# Fitting a nanobody to a charged patch on arsenate reductase

How does a protein grip a surface where lysines and carboxylates mingle with a few hydrophobic side chains? Charged groups are comfortable in water, and a binder must repay any hydration it strips away. That is the problem posed by this site on arsenate reductase from Flavobacteriales.

Target sequence: MNFFLHLSTCNTCKKIIKELNLSKYNIEIIDVKKTPITLAQIEKIYNKIGSYKSLINKRAQLLKQKKIDSKKITELEAKELLNDHYTFLKRPILFYNGKVFVGNSKKEVEMAKKWINEQ

Starting nanobody: QVQLVESGGGLVQAGDSLRVSCAGSGFTFSLYYLGWFRQAPGKEREFVASISQNGNTKYADSVRGRFTISRDNAESMMYLQMNSLKPEDTAVYYCAAVFMLRGPPSEGDVYTYWGQGTQVTVSS

In silico complex, binder last:
Amino acid sequence: MNFFLHLSTCNTCKKIIKELNLSKYNIEIIDVKKTPITLAQIEKIYNKIGSYKSLINKRAQLLKQKKIDSKKITELEAKELLNDHYTFLKRPILFYNGKVFVGNSKKEVEMAKKWINEQ
Amino acid sequence: QVQLVESGGGLVQAGDSLRVSCAGSGFTFSLYYLGWFRQAPGKEREFVASISQNGNTKYADSVRGRFTISRDNAESMMYLQMNSLKPEDTAVYYCAAVFMLRGPPSEGDVYTYWGQGTQVTVSS
């Protein structure tokens, strides 16, 4: 199943949804605050990227609050964090037809746009 | 690989004190709830004590006031100070760990990682 993980309060994410015209594709657009990411979704992303730590939002306030040094956690611990709270996940994430795109950089968004249009 | 290794068990007399230790490796020790469990011959494994990542402790009624659990996150060590030991404290003592976001510290079936155990024998 294809999905786009975001926060509905994120203006950059709103712009990306419009730029990629995601509403016209068979993609489940998910606000991860309202609908937490599932283990199945985490595993699908992991299977393509190869690292849970690479998905950790290092600026998450909850890391400071819990005194977690994101540089020193293990892959297992990163998986636990991603499954616990939406703030630990980098956003946005597009999973579309077996490819994953992470973040809001121009390069990443352009690669996602090309991929979607070639399908 | 996560590992927990107990040490410090032995044979002591009733009324003696003993400290058992648990060394952790392969994980970020400070992010885990830790516990001590024990199993006497022919009996089910039972909860002894637990300590949260914040240092909050819980004890089984049978050991309260006699046993003290502690942790040293810098050295990745957990300890159980056992005072006023009784013959009924005779058991294999196990340390256990679970990621702090995943379970209550006092229920054995929620702990993910277990040590091999150390024998404590209290003779009368």

Every structure and binding effect here is computed rather than measured. Each variant mutates the baseline, the best nanobody so far. Numbering runs sequentially along each chain and follows no antibody scheme.

## Tyr32Phe + Phe99Asp

Problem: The starting nanobody cannot be placed reliably on the target, so its contacts are unknown. Does Tyr32Phe + Phe99Asp, in the binding loops CDR1 and CDR3 respectively, reduce binding?

Solution: Yes, predicted binding falls. Placement remains uncertain, so contacts cannot explain why.

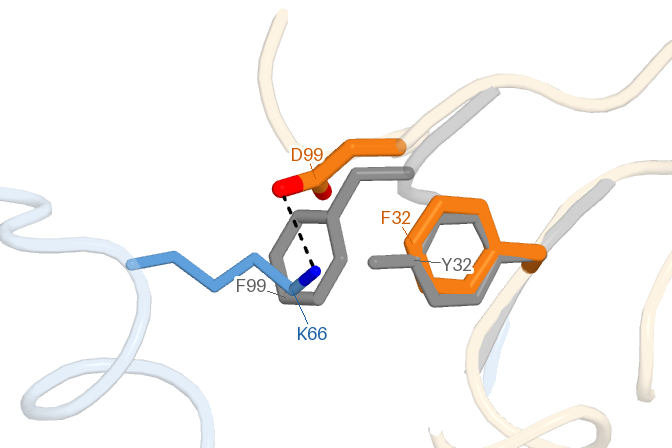
Tyr32Phe + Phe99Asp near target Lys66, with the old binder overlaid on the new pose (old side chains gray, new orange, target blue). Dashes in these pictures mark polar contacts in a single prediction; the discussion ignores those that don't recur across predictions.

## Phe99Leu + Arg102Lys

Problem: Is Phe99Leu + Arg102Lys, at two CDR3 positions with no established partners, bad news for binding?

Solution: Yes, modelled binding suffers. Again there is no dependable structure to interpret.

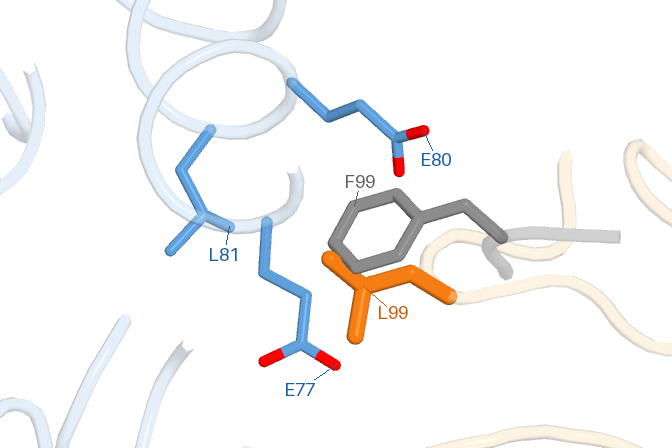
Phe99Leu beside target Glu77, Glu80 and Leu81.

## Arg102Lys + Pro105Leu

Problem: Neither CDR3 residue has known contacts. Is Arg102Lys + Pro105Leu likely to hurt the interaction?

Solution: No, it is predicted to help, and this becomes the baseline. A credible pose emerges, with Lys102 forming a salt bridge to target Asp84. Leu105 makes no lasting contact, though removing proline may free the loop to settle. Neither mutation is tested alone.

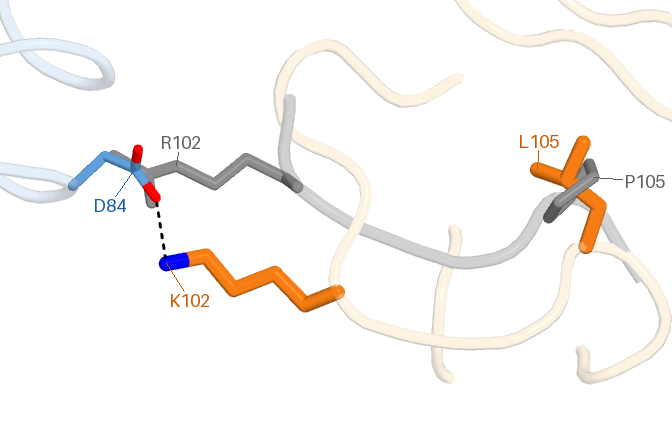
Arg102Lys + Pro105Leu with target Asp84, the old binder overlaid on the new pose.

## Leu31Tyr + Lys102Phe

Problem: Leu31 in CDR1 rests against target Ile68, while Lys102 pairs with target Asp84. Does Leu31Tyr + Lys102Phe impair binding?

Solution: Yes, predicted binding is severely impaired, and the pose becomes uncertain. Phenylalanine cannot form the salt bridge, a plausible but unisolated cause.

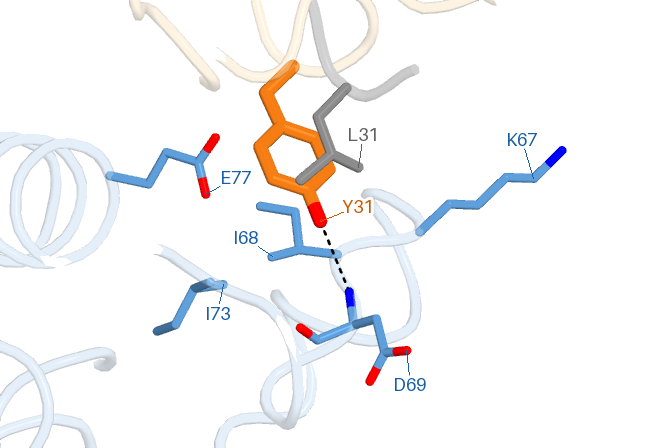
Leu31Tyr near target Ile68, Asp69 and Ile73.

## Phe99Lys + Tyr113Phe

Problem: Phe99 lies against target Glu77, Glu80 and Leu81. Tyr113, also in CDR3, touches target Leu76 and hydrogen-bonds to target Glu80. Does Phe99Lys + Tyr113Phe make a better binder?

Solution: No, a far worse one in the prediction, with no reliable placement. Nearby glutamates might seem to invite lysine, but their methylene groups and the leucine may instead suit a flat, nonpolar ring.

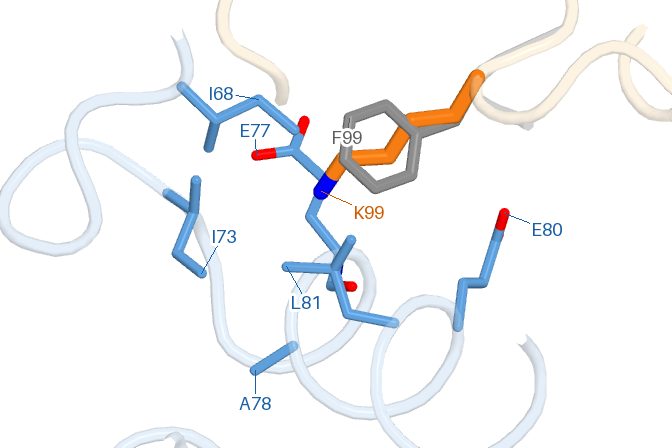
Phe99Lys overlaid on the earlier pose, near target Glu77, Glu80 and Leu81.

## Phe99Leu + Met100Leu

Problem: Phe99 and Met100 share target Leu81, and Met100 also reaches target Lys66 and Asp84. How does Phe99Leu + Met100Leu change binding?

Solution: It erodes predicted binding and leaves the pose doubtful. Both replacements are hydrophobic, which suggests that shape matters too.

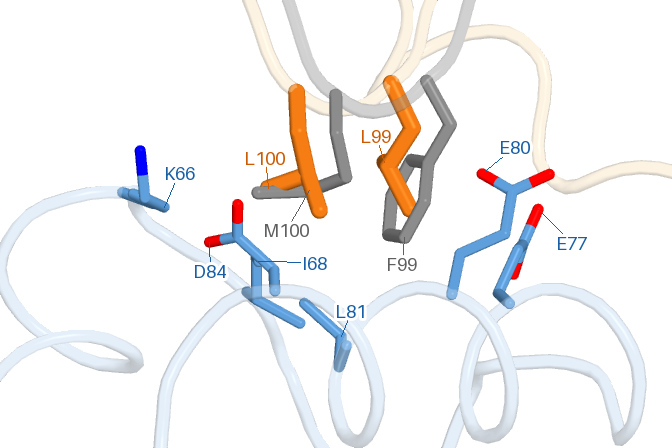
Phe99Leu + Met100Leu near target Lys66, Glu80, Leu81 and Asp84.

## Leu31Phe + Tyr113Phe

Problem: Leu31 meets target Ile68, and Tyr113 meets target Leu76 and Glu80. Does Leu31Phe + Tyr113Phe reduce binding?

Solution: No, predicted binding roughly holds, and the baseline stays. Phe31 spreads across target Ile68, Lys72 and Ile73. However, Phe113 only grazes target Leu76, its hydrogen bond gone, and binder Thr28 loses its bonds to target Glu77. Gains and losses may cancel.

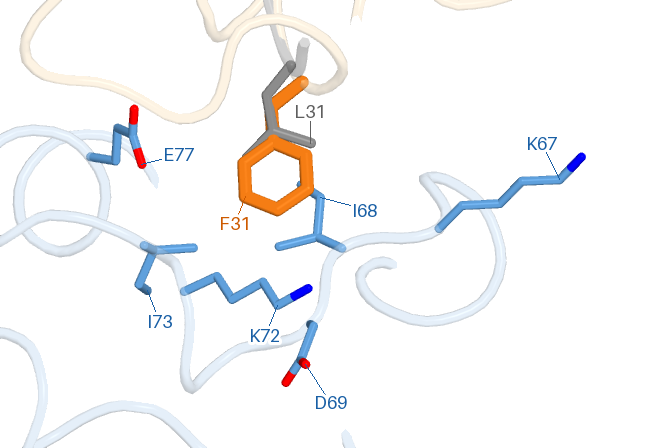
Leu31Phe beside target Ile68, Lys72 and Ile73.

## Tyr32Thr + Phe99Arg

Problem: Tyr32 leans on and hydrogen-bonds to target Glu77, which Phe99 also touches. Is Tyr32Thr + Phe99Arg bad news?

Solution: Yes, computed binding suffers badly, and no convincing pose remains. Added positive charge apparently cannot replace the two rings.

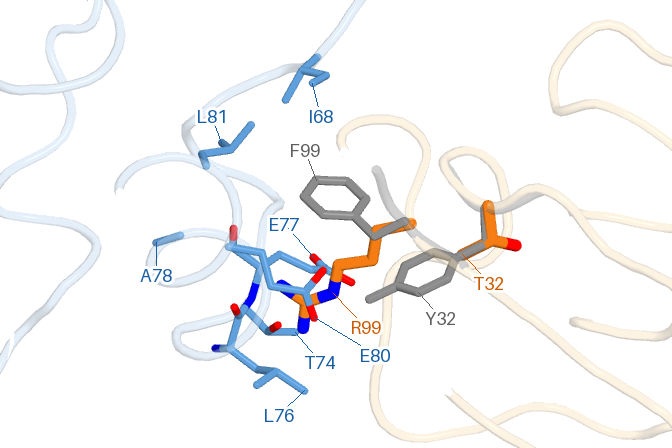
Tyr32Thr + Phe99Arg overlaid on the earlier pose, near target Glu77, Glu80 and Leu81.

## Phe27Met + Thr28Tyr

Problem: In CDR1, Phe27 brushes target Thr74 and Glu77, while Thr28 hydrogen-bonds to the target's Glu77 and Lys72 backbone. Is Phe27Met + Thr28Tyr likely to hurt?

Solution: No, the predicted interaction stays about the same, and neither mutation is kept. Tyr28 covers target Ile68, Asp69, Lys72 and Ile73, retaining its backbone bond to target Glu77. Losses elsewhere may offset this: binder Met100 leaves target Lys66 and Leu81, and binder Lys102 loses its salt bridge.

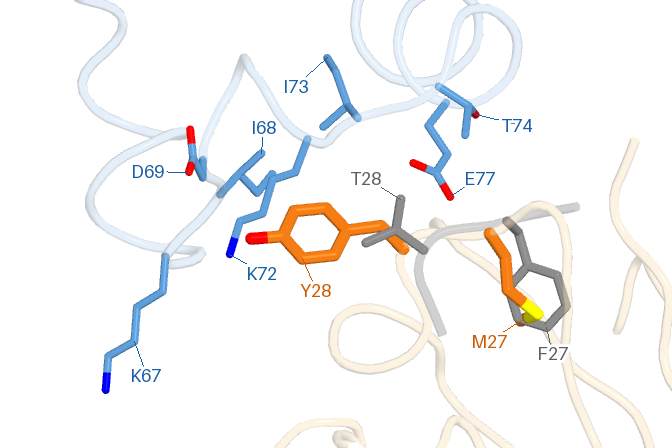
Phe27Met + Thr28Tyr near target Ile68, Lys72, Ile73 and Glu77.

## Phe99Pro + Tyr113Ala

Problem: Phe99 and Tyr113 together cover target Leu76, Glu77, Glu80 and Leu81. Does Phe99Pro + Tyr113Ala impair binding?

Solution: Yes, modelled binding drops steeply, and placement is unreliable. Smaller side chains probably uncover this helix, and proline may distort the loop.

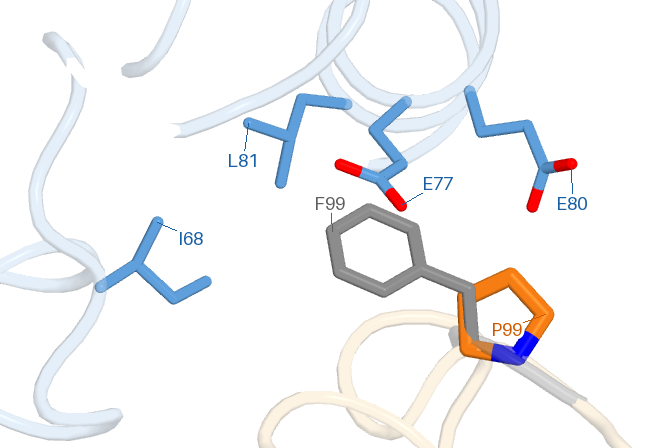
Phe99Pro overlaid on the earlier pose, near target Glu77, Glu80 and Leu81.

## Leu31Phe + Phe99Leu

Problem: Leu31 touches target Ile68, and Phe99 sits on the target helix. Does Leu31Phe + Phe99Leu make a better binder?

Solution: No, it is predicted to be worse, with an uncertain pose. Suspicion falls on Phe99Leu, which has now lost alongside three different partners.

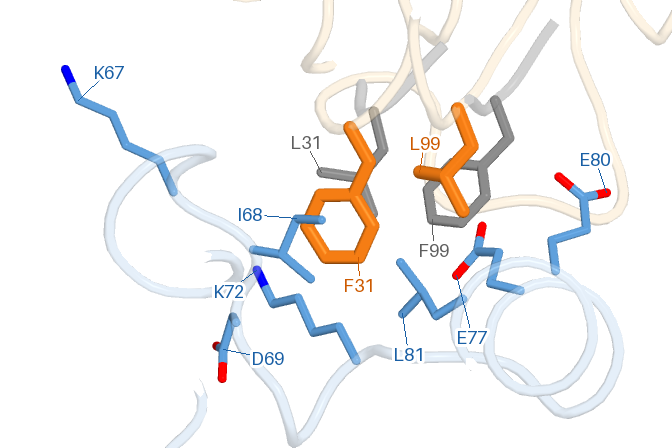
Leu31Phe + Phe99Leu near target Ile68, Glu77 and Leu81.

## Phe27Pro + Thr28Arg

Problem: Phe27 skims the surface, while Thr28 bonds to target Lys72 and Glu77. How does Phe27Pro + Thr28Arg change binding?

Solution: It sharply erodes predicted binding, leaving no trustworthy pose. Proline may bend CDR1, and arginine may be too long to reproduce threonine's bonds.

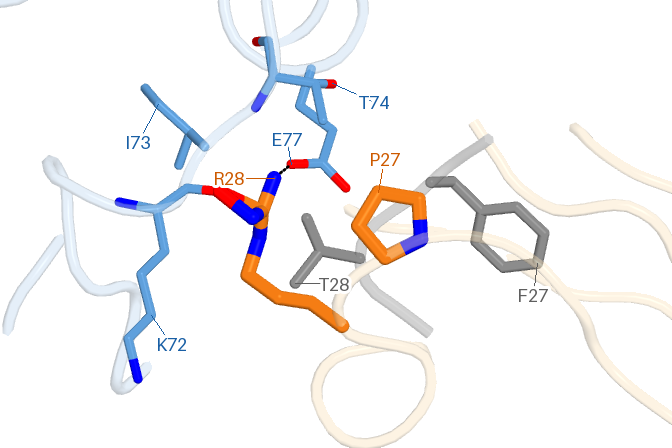
Phe27Pro + Thr28Arg near target Lys72, Thr74 and Glu77.

## Phe99Gly + Tyr113Asn

Problem: Phe99 and Tyr113 both meet the helix around target Glu80. Does Phe99Gly + Tyr113Asn reduce binding?

Solution: Yes, computed binding falls greatly, and the pose is unresolved. Glycine offers no side chain and asparagine no ring, so lost packing is a likely cause.

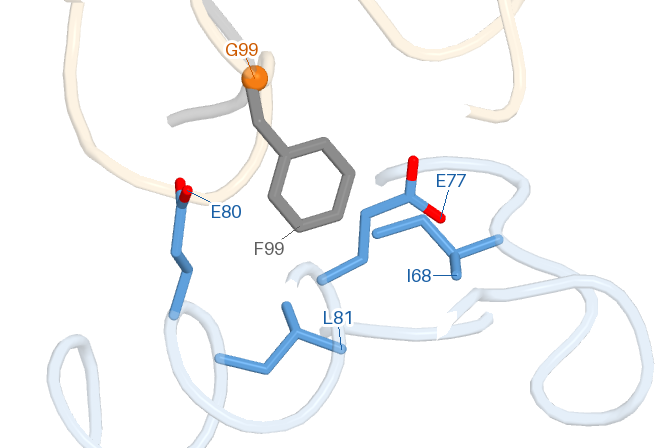
Phe99Gly overlaid on the earlier pose, near target Glu77, Glu80 and Leu81.

## Leu31Ile + Phe99Tyr

Problem: Leu31 contacts target Ile68, and Phe99 contacts target Glu77, Glu80 and Leu81. Is Leu31Ile + Phe99Tyr bad news?

Solution: Yes, predicted binding suffers heavily, and placement becomes doubtful. The added hydroxyl may lack room or a partner, although isoleucine's branching could also contribute.

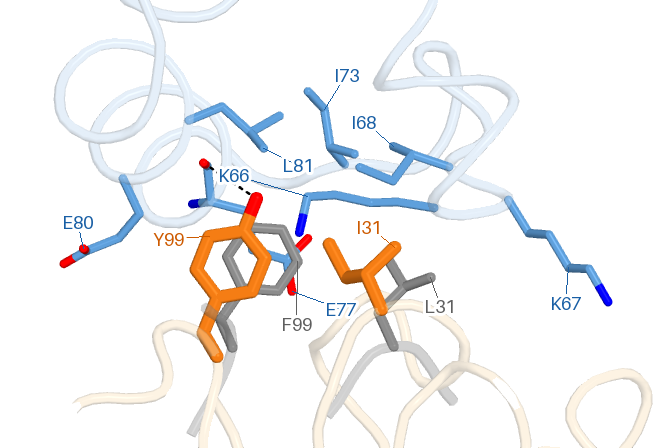
Leu31Ile + Phe99Tyr near target Ile68, Glu77, Glu80 and Leu81.

## Thr28Tyr + Leu31Tyr

Problem: Thr28 bonds to target Lys72 and Glu77, and Leu31 rests on target Ile68. Is Thr28Tyr + Leu31Tyr likely to hurt?

Solution: No, it is predicted to help greatly, and this becomes the baseline. Tyr28 lies along target Lys72, Ile73, Thr74 and Glu77, keeping its backbone bond to that glutamate. Tyr31 still touches target Ile68 and now hydrogen-bonds to the backbone of target Asp69 and Lys72.

Neither mutation brought a gain with its earlier partner. They may cooperate, with one ring supplying packing while the other takes over threonine's hold on the target backbone.

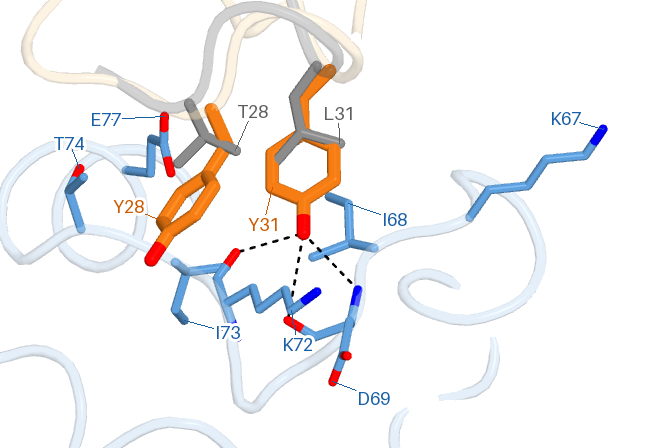
Thr28Tyr + Leu31Tyr near target Ile68, Asp69, Lys72 and Glu77.

## Tyr28Thr + Tyr31Phe

Problem: Both tyrosines engage the target loop from Ile68 to Thr74. Does Tyr28Thr + Tyr31Phe impair binding?

Solution: Yes, modelled binding is greatly impaired. Thr28 recovers its hydrogen bonds, and Phe31 touches target Ile68, Lys72 and Ile73 but has no hydroxyl to offer the backbone. Binder Tyr113 also loses its packing against target Leu76. The ring at 28 and hydroxyl at 31 may both matter.

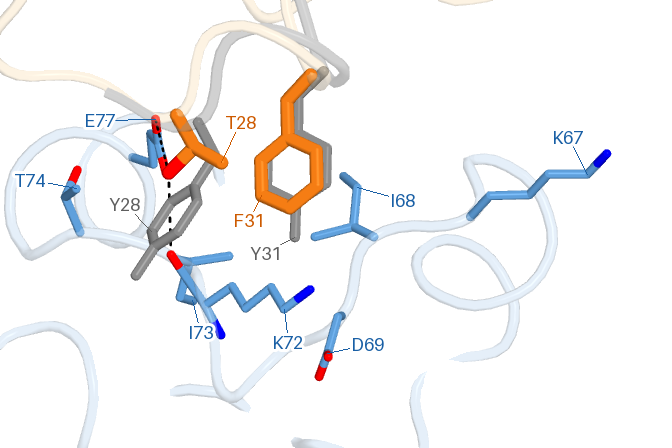
Tyr28Thr + Tyr31Phe near target Ile68, Asp69, Lys72 and Glu77.

## Met100Leu + Glu107Arg

Problem: Met100 touches target Leu81 and Asp84, while Glu107 in CDR3 has no consistent target partner. Does Met100Leu + Glu107Arg make a better binder?

Solution: Yes, the prediction improves, and both mutations are kept. Leu100 retains those contacts and adds target Lys66 and Glu80, so its branched shape may fit well while Phe99 is present. Arg107 makes no stable contact but could complement the acidic helix from a distance. Their contributions cannot be separated.

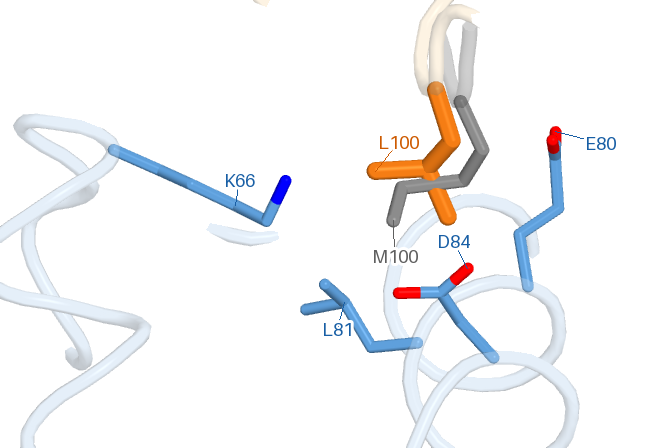
Met100Leu beside target Lys66, Glu80, Leu81 and Asp84.

## What does this target want?

The best design carries Thr28Tyr + Leu31Tyr + Met100Leu + Arg102Lys + Pro105Leu + Glu107Arg. It is predicted to bind far better than the start, through a confidently modelled interface.

Final nanobody: QVQLVESGGGLVQAGDSLRVSCAGSGFYFSYYYLGWFRQAPGKEREFVASISQNGNTKYADSVRGRFTISRDNAESMMYLQMNSLKPEDTAVYYCAAVFLLKGPLSRGDVYTYWGQGTQVTVSS

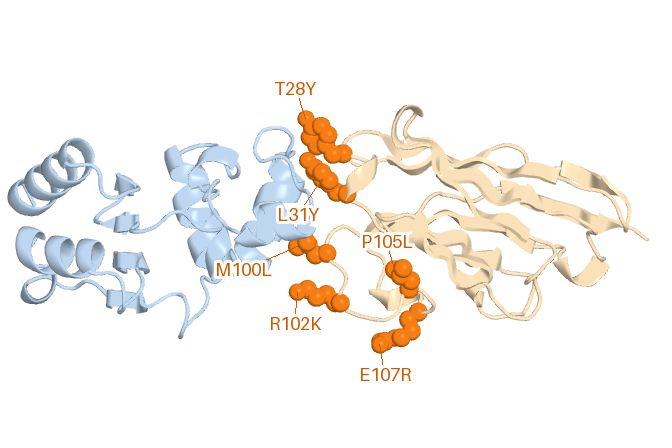
The final complex, with the target pale blue, the binder pale orange and mutated side chains as orange spheres.

In CDR1, the predictions favor tyrosines: Tyr28 to cover the target loop, Tyr31 to bond to its backbone, and Tyr32 to bond to target Glu77. In CDR3, they favor nonpolar Phe99 and Leu100 around target Leu81, positive Lys102 opposite target Asp84, and a ring at 113 beside target Leu76, whose hydroxyl appears less important. Leu105 and Arg107 may help indirectly.

The predictions argue against proline at 27 paired with arginine at 28, and above all against replacing Phe99. Every variant that does so fares worse, although each carries a second mutation. Even beside glutamates, this position appears to want a plain aromatic ring rather than an opposite charge.